# Mutating a minibinder against 4a-hydroxytetrahydrobiopterin dehydratase

The target is 4a-hydroxytetrahydrobiopterin dehydratase from Chloroflexota.

Target sequence: MSNPVDNWEIKDNRLYRKYEFSSFMDAINFINQVAEIADAMDHHPVIKNVYNTVEFELWSHDKNAITDSDYSLADSIEGLREEKNEF

Starting binder: SSSDDDDDDIFIEFTYKYDDDDDDDDDGDFSVEVTLQLEFDDPIRIIEIKFKATNLSDEEVEEALKEFLEGASQVMNWFIRYVEKKKKKKKNG

Structure prediction before any mutation:
């Protein structure tokens, strides 16, 4: 069991990840896929999109900390990225 | 309940900026910056979509805006459903 998610880092006590895509619509499509997973998990990230980039910050607001739910969401997001943006 | 649950606090900000490239005074070069920020406060969720494109021709401006609107509307529809889902859960409390 790997709790640390590859390519994610801890920044300001939050899990952080930045992705880059080939186009704005690829970035948006990725956001929509993440939103569906987050809704199914009832655990949502902070999402920032600048054109073809997407940044995520994950933490559990009610605990003011990173929890297992945050790591699980990060792992799911990373799995989507590997599917879509295999260069 | 002993505290107000501010689950209904929603902040939506849409900012549109249209100008020339800021360090280039070339004719016909356009820069478009659009920011959509959605915030739902319980738990805190922020979605920020910032579109910036520079050196656009007239035709490219229209296509860029259409692309942004399509993407932003999909995210907005999801956000609306998310808000409705949260309101149903809160009514059961």
């Amino acid at each position: 069991m790997s709790n640390p998610v590859d390519n994610w880092e801890i920044k300001d006590n939050r899990l952080y990840r930045k992705y880059e895509f080939s186009s704005f619509m690829d970035a948006i499509n990725f956001i929509n896929q993440v939103a569906e997973i987050a809704d199914a998990m009832d655990h949502h990230p902070v999402i920032k999109n600048v054109y073809n980039t997407v940044e995520f910050e994950l933490w559990s607001h009610d605990k003011n900390a990173i929890t297992d739910s945050d790591y699980s969401l990060a792992d799911s997001i990373e799995g989507l990225r590997e599917e879509k943006n295999e260069f | 309940s002993s505290s107000d649950d501010d689950d209904d606090d929603i902040f939506i900000e849409f900012t549109y900026k249209y100008d020339d490239d800021d360090d280039d005074d070339d004719d016909g070069d356009f820069s478009v910056e659009v920011t959509l920020q959605l915030e739902f406060d319980d738990p805190i969720r922020i979605i920020e979509i910032k579109f910036k494109a520079t050196n656009l021709s007239d035709e490219e401006v229209e296509e860029a805006l259409k692309e942004f609107l399509e993407g932003a509307s999909q995210v907005m529809n999801w956000f609306i459903r998310y808000v409705e889902k949260k309101k149903k859960k809160k009514k059961n409390g």

All structures and binding effects here come from computed models of the complex, not from measurements.

## 1. I44L/I46M/E67D

The binder variant I44L/I46M/E67D ranks lower than the starting design. These are conservative swaps in a loop, strand 3 and helix 1, respectively. Neither design docks reliably, so contacts cannot explain the difference.

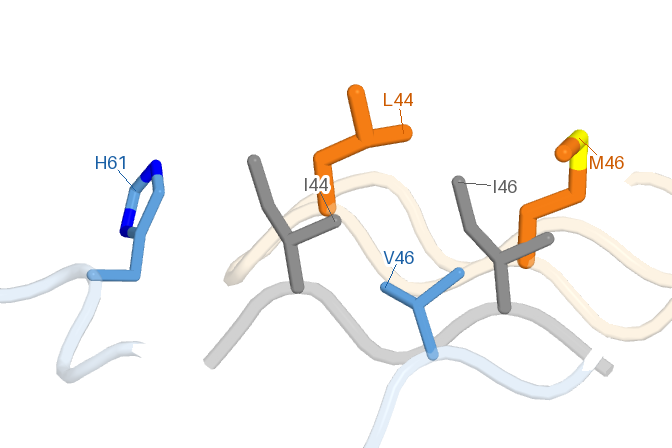
I46M and I44L near target V46 and H61, with old side chains gray, new ones orange and target residues blue. Each close-up shows one of several predicted models, with close polar atoms joined by dashes; the text goes by what most predictions agree on, which may be fewer bonds.

## 2. I46T/V75I

Predicted affinity decreases with I46T/V75I. Strand position 46 becomes smaller and more polar, and helix position 75 gains a carbon, but the binder's placement remains uncertain.

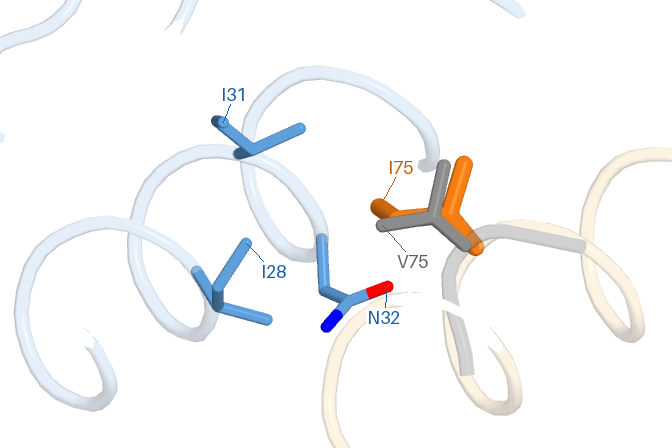
V75I with target I28, I31 and N32.

## 3. E48K/F51I/G71A

E48K/F51I/G71A is predicted to bind worse than the start. It reverses a charge and removes a ring on strand 3 while adding a methyl group to the helix. There is no dependable interface to interpret.

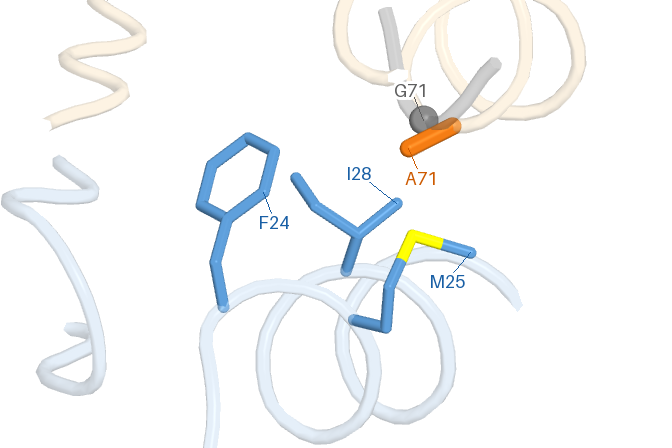
G71A beside target F24, M25 and I28.

## 4. I46Y/I49Y/W78Y

I46Y/I49Y/W78Y is predicted to be harmful. Tyrosine often serves interfaces well by combining a ring with a hydroxyl, but placing it at these strand and helix positions yields no convincing binding mode.

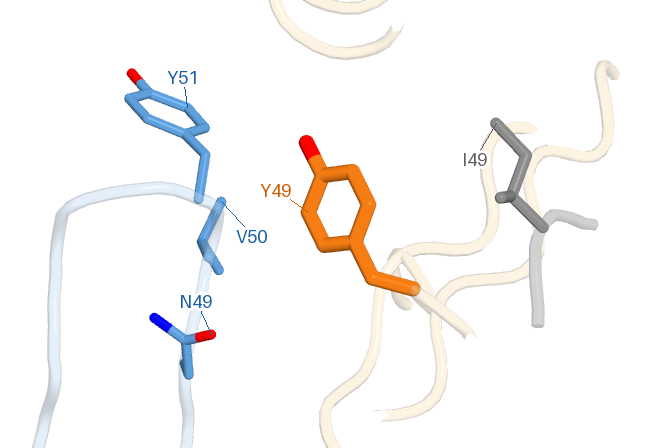
I49Y near target N49, V50 and Y51, with the old binder superimposed on the new pose.

## 5. I49H/Y82S

With I49H/Y82S, predicted binding is weaker. Both strand and helix give up hydrophobic surface, though the docking is too uncertain to call that the cause.

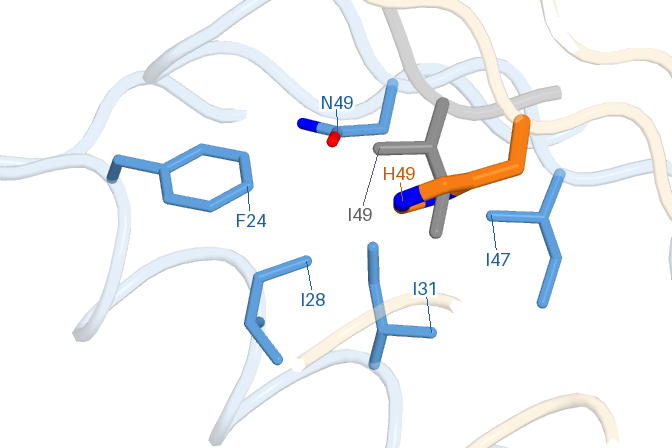
I49H among target F24, I28, I31, I47 and N49.

## 6. I47V/E67Q/K85R

I47V/E67Q/K85R ranks lower, leaving the start as the running best. It trims a strand side chain, neutralizes a helix acid and exchanges one positive group for another, without settling where the binder sits.

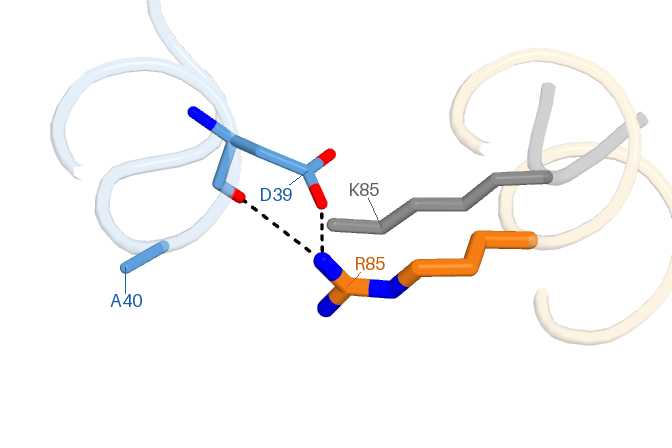
K85R near target D39 and A40.

## 7. I44P/I46T/K52P

With I44P/I46T/K52P, predicted affinity increases greatly, and this becomes the running best. The binder now has a well-defined placement. On strand 3, T46 hydrogen-bonds to target I47, backbone to backbone, as paired β-strands do. P52 rests against target V50, and loop residue P44 grazes target H61.

Proline restricts the backbone, so the prolines may shape the strand's ends for pairing. No mutation is isolated, however, and I46T also appeared in the lower-ranking variant 2.

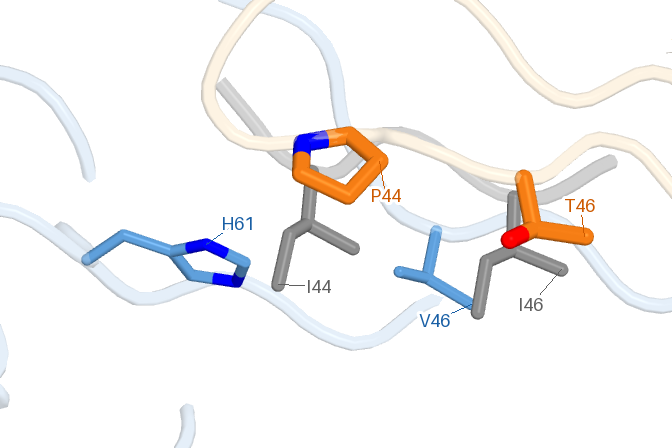
I46T and I44P with target V46 and H61.

## 8. K50A/F51Y

Adding K50A/F51Y is predicted to be helpful, and both mutations carry forward. A50 keeps lysine's backbone hydrogen bonds to target N49 and Y51 and its contact with target V50, suggesting that this strand position needs no long, charged side chain. Binder Y51 lies against target F24 and Y51, as the phenylalanine did.

The contact changes are elsewhere. Binder E48 now meets target K48, V75 reaches target I31, and P43 shifts from target H61 to W59. Binder F40 leaves target H44, and R45 loses a hydrogen bond to the target's W59 backbone. The gain may reflect this reseating.

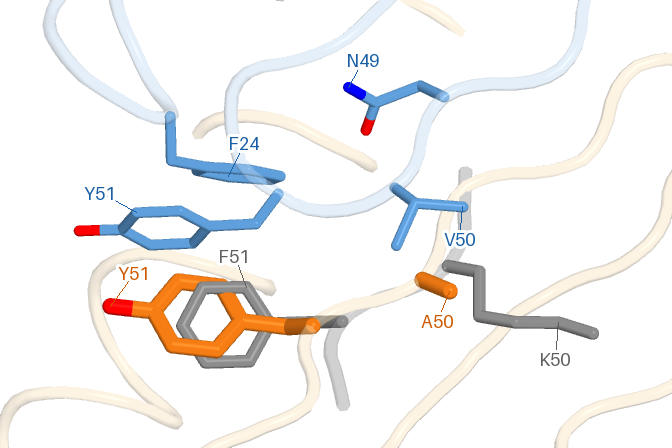
K50A and F51Y with target F24, N49, V50 and Y51.

## 9. G28N/Q74L/W78R

G28N/Q74L/W78R is predicted to bind better and becomes the running best. On the helix, Q74L trades a hydrogen bond to target N32 for hydrophobic contact with target I28. The old W78 touches target A35, H44 and I47 and hydrogen-bonds to D39, whereas R78 runs along target A35 and E36 and forms a salt bridge with D39. Binder F79 also gains contact with target A35 and H44, and Y82 with target D39.

Matching leucine to a nonpolar patch and arginine to an acidic one plausibly helps, though their effects cannot be separated. Loop residue N28, like the glycine before it, makes no lasting target contact.

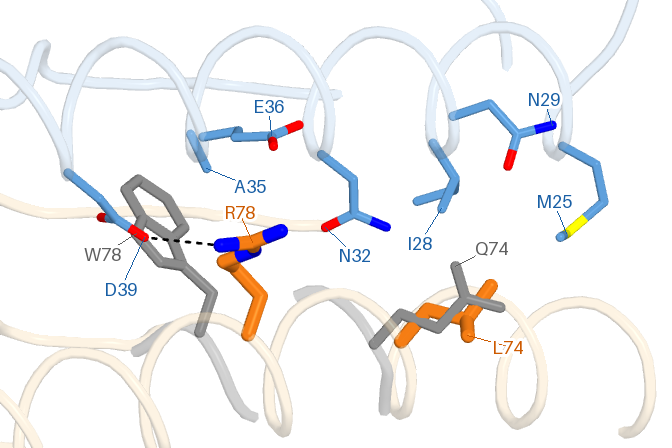
W78R and Q74L facing target I28, N32, A35, E36 and D39.

## 10. D41L/R45H/Y51M

D41L/R45H/Y51M ranks far lower. Loop position 41 moves from target H61 to H44. On the strand, H45 keeps arginine's hydrogen bond to the target's H44 backbone, but exchanges target W59 and H61 for P45 and V46. M51 still touches target F24 and Y51, and binder F68 gains contact with that F24. Losing the ring in this aromatic cluster may be costly, as may the rearrangement near the loop.

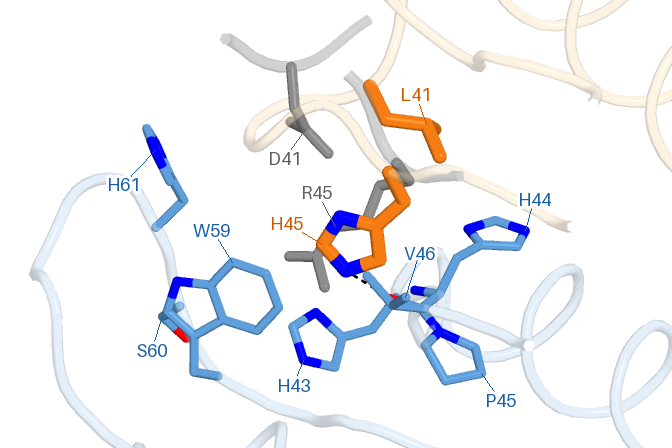
R45H and D41L around target H44, P45, V46, W59 and H61.

## 11. E67V/F79L/Y82H

Predicted binding is much weaker for E67V/F79L/Y82H, and reliable docking is lost. In the running best, E67 touches target F24 and M25, F79 touches target A35 and H44, and Y82 lies against target D39 and H44 while hydrogen-bonding to D42. Shortening all three probably undermines support along the helix.

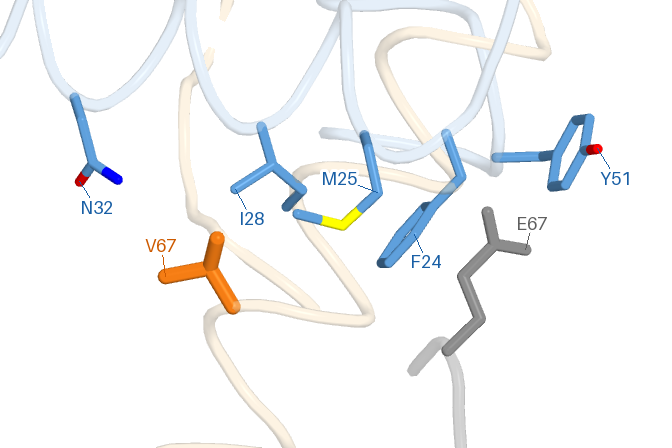
E67V near target F24, M25 and I28, with the variant superimposed on the earlier pose.

## 12. E70K/K85R

E70K/K85R is predicted to be harmless, ranking about level with the running best, and is not kept. Both sites are on the helix. E70 rests against target M25, which K70 only brushes, while R85 forms a salt bridge with target D39 where lysine has no stable partner. The effects may cancel, or both may be small.

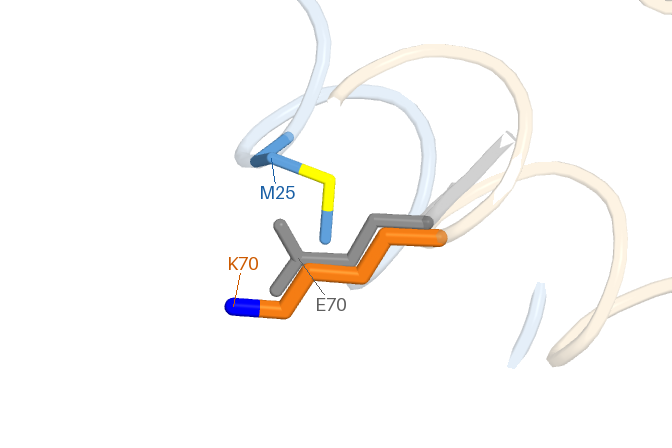
E70K beside target M25.

## 13. I49T/P52D/F79R

Predicted affinity decreases sharply with I49T/P52D/F79R, and the placement becomes uncertain. In the running best, I49 sits against target F24, I28 and N49, P52 against target V50, and F79 against target A35 and H44. Polar or charged replacements probably suit these largely nonpolar contacts poorly, since burying them means stripping away water.

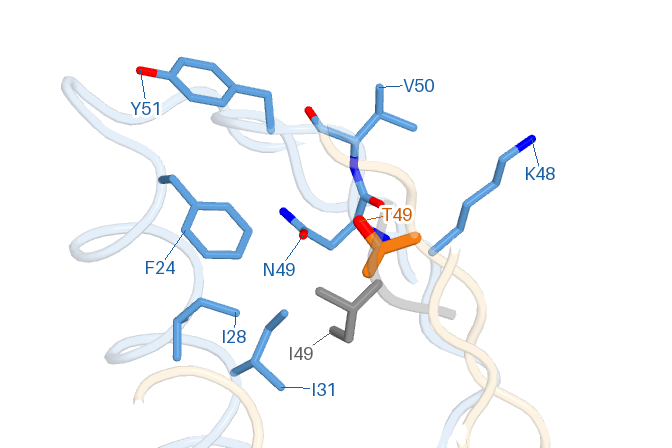
I49T near target F24, I28 and N49, with the variant overlaid on the earlier pose.

## 14. P43L/E67N/K86T

P43L/E67N/K86T is predicted to bind far worse and has no dependable docking. It replaces a loop proline whose backbone hydrogen-bonds to target H61, shortens the helix side chain touching target F24 and M25, and removes the lysine that pairs with target D42. Either a looser loop or weaker helix contacts could be responsible.

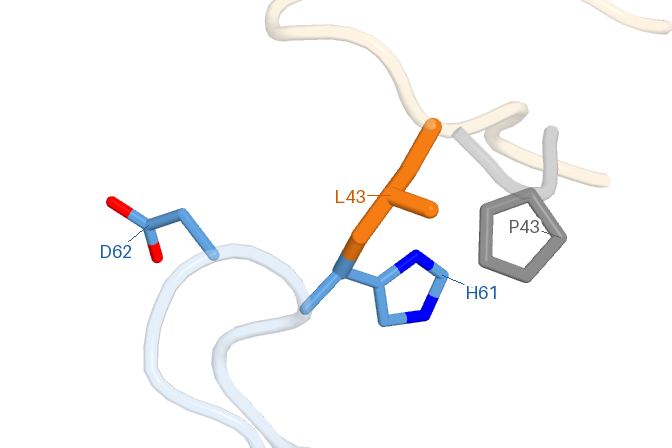
P43L with target H61 and D62.

## 15. D41N/Y51W/F79L

D41N/Y51W/F79L ranks lower. Position 41 leaves target H61 and only skims H44, while L79 loses phenylalanine's contacts with target A35 and H44. W51 retains target F24 and Y51, and binder F68 gains contact with that F24. However, binder I49 and A50 lose their packing against target N49 and V50, respectively, so the larger ring may disturb the strand's fit.

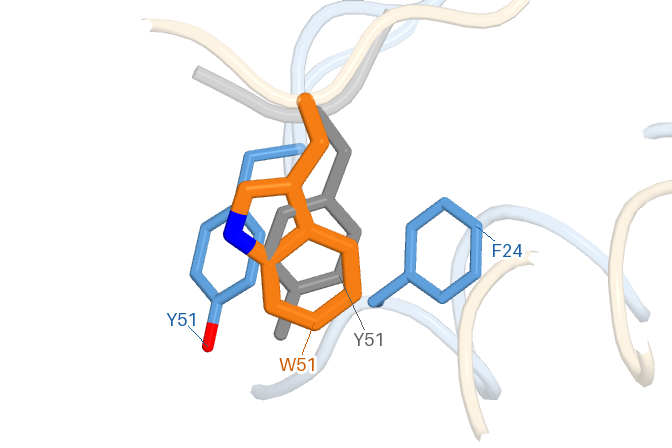
Binder Y51W beside target F24 and Y51.

## 16. I49P/F68L/E70H

I49P/F68L/E70H is predicted to be very harmful, leaving no reliable binding mode. Proline is the natural suspect, because it fits poorly within a paired strand and replaces the isoleucine facing target F24 and I28. The helix mutations may contribute too, since F68 lightly touches target F24 and E70 contacts target M25 in the running best.

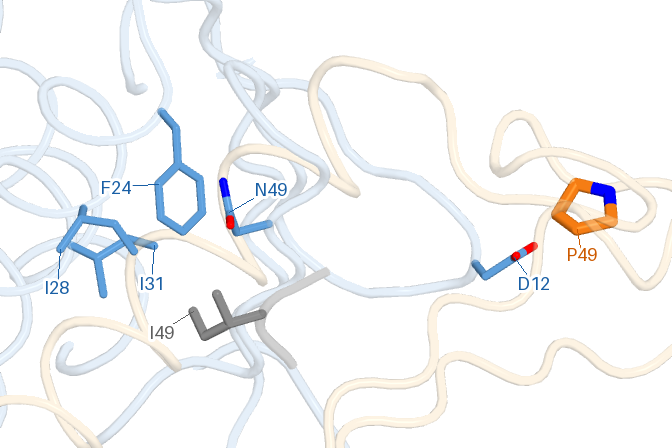
I49P near target F24, I28, I31 and N49, with the variant superimposed on the earlier pose.

## 17. R45W/E48L/F68M

For R45W/E48L/F68M, predicted binding is weaker. W45 lies against target A35 and H44 but lacks arginine's hydrogen bonds to the target's H44 and W59 backbone. Binder F79 loses those same A35 and H44 contacts, suggesting that tryptophan displaces it, and I49 loses target N49. L48 preserves the backbone pairing with target I47 and N49, and M68 meets target F24 more fully than F68 does, apparently without making up the difference.

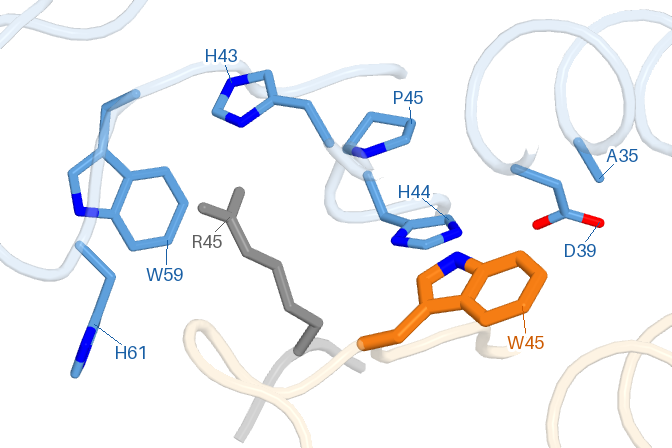
R45W among target A35, H44, W59 and H61.

## 18. D41E/G71R/R78K

D41E/G71R/R78K ranks far lower and no longer docks convincingly. Helix residue G71 lies just within reach of target F24, M25 and I28, where a bulky, charged arginine probably fits badly. The other mutations conserve charge but could disturb position 41's contact with target H61 and position 78's salt bridge with target D39.

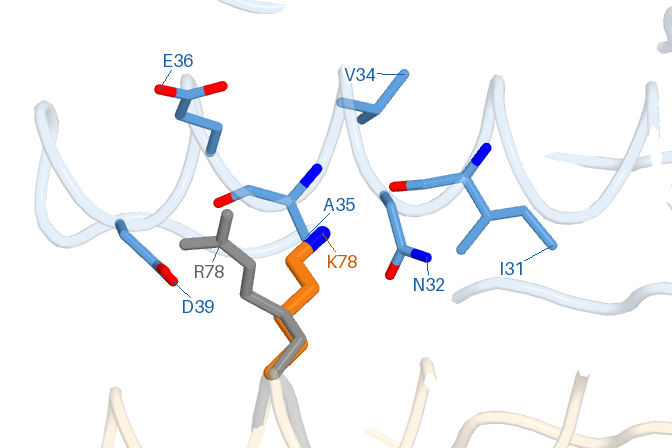
R78K near target A35, E36 and D39, with the variant overlaid on the earlier pose.

## 19. R45M/L56A/K85R

Predicted affinity increases with R45M/L56A/K85R, and all three are kept. M45 stays against target H44 but gives up arginine's hydrogen bonds and its contact with target H61. Strand position 56 and helix position 85 have no persistent target contact before or after. Binder T46 gains target V46, while L74 loses target I28 and F79 loses target A35 and H44.

Flexible, uncharged methionine may let the strand sit more snugly, but the contacts do not clearly explain the gain.

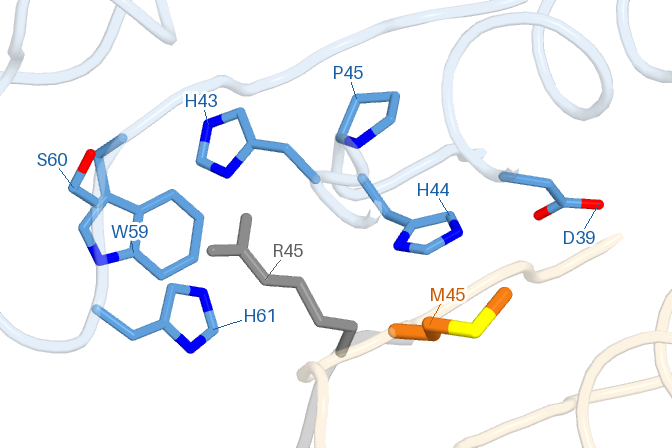
R45M with target H44, P45, W59 and H61.

## What the predictions favor

Variant 19 is the overall best and ranks far higher than the start, with a confidently modelled interface. It carries G28N/I44P/R45M/I46T/K50A/F51Y/K52P/L56A/Q74L/W78R/K85R.

Final binder: SSSDDDDDDIFIEFTYKYDDDDDDDDDNDFSVEVTLQLEFDDPPMTIEIAYPATNASDEEVEEALKEFLEGASLVMNRFIRYVERKKKKKKNG

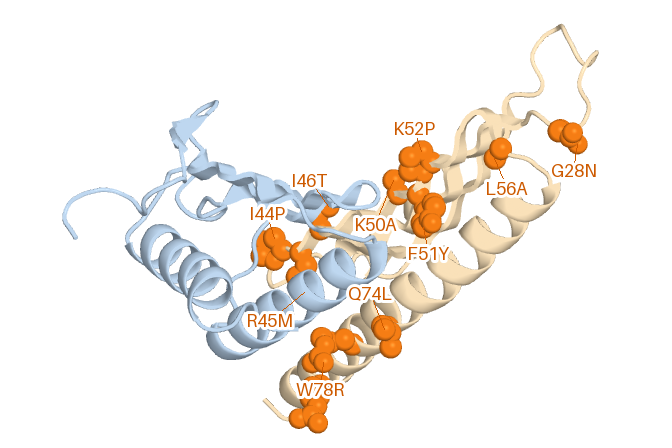
The final complex, with the target pale blue, the binder pale orange and side chains that differ from the start as orange spheres.

The predictions favor a binder strand that pairs with the target's own, joining the backbone of T46, E48 and A50 to target I47, N49 and Y51. Prolines flank it at 44 and 52, and alanine suffices at 50. The favored side chains are methionine at 45 against target H44, isoleucine at 47 against target I47, a hydrophobic I49 against target F24 and I28, and tyrosine at 51 against target F24 and Y51.

The binder helix supplies the rest. E67 and E70 lie over target M25, and the nonpolar V75 meets target I28 and I31. Hydrogen-bond donors and positive charge suit the acidic end, where Y82 and K86 engage target D42. R78 ends up against target N32, so its earlier salt bridge appears dispensable.

The predictions disfavor polar residues or proline at 49, aspartate at 52, bulk and charge at 71, tryptophan at 45 or 51, methionine at 51, and shorter side chains at 67, 79, 82 and 86. Each warning is an inference from mutations made in combination.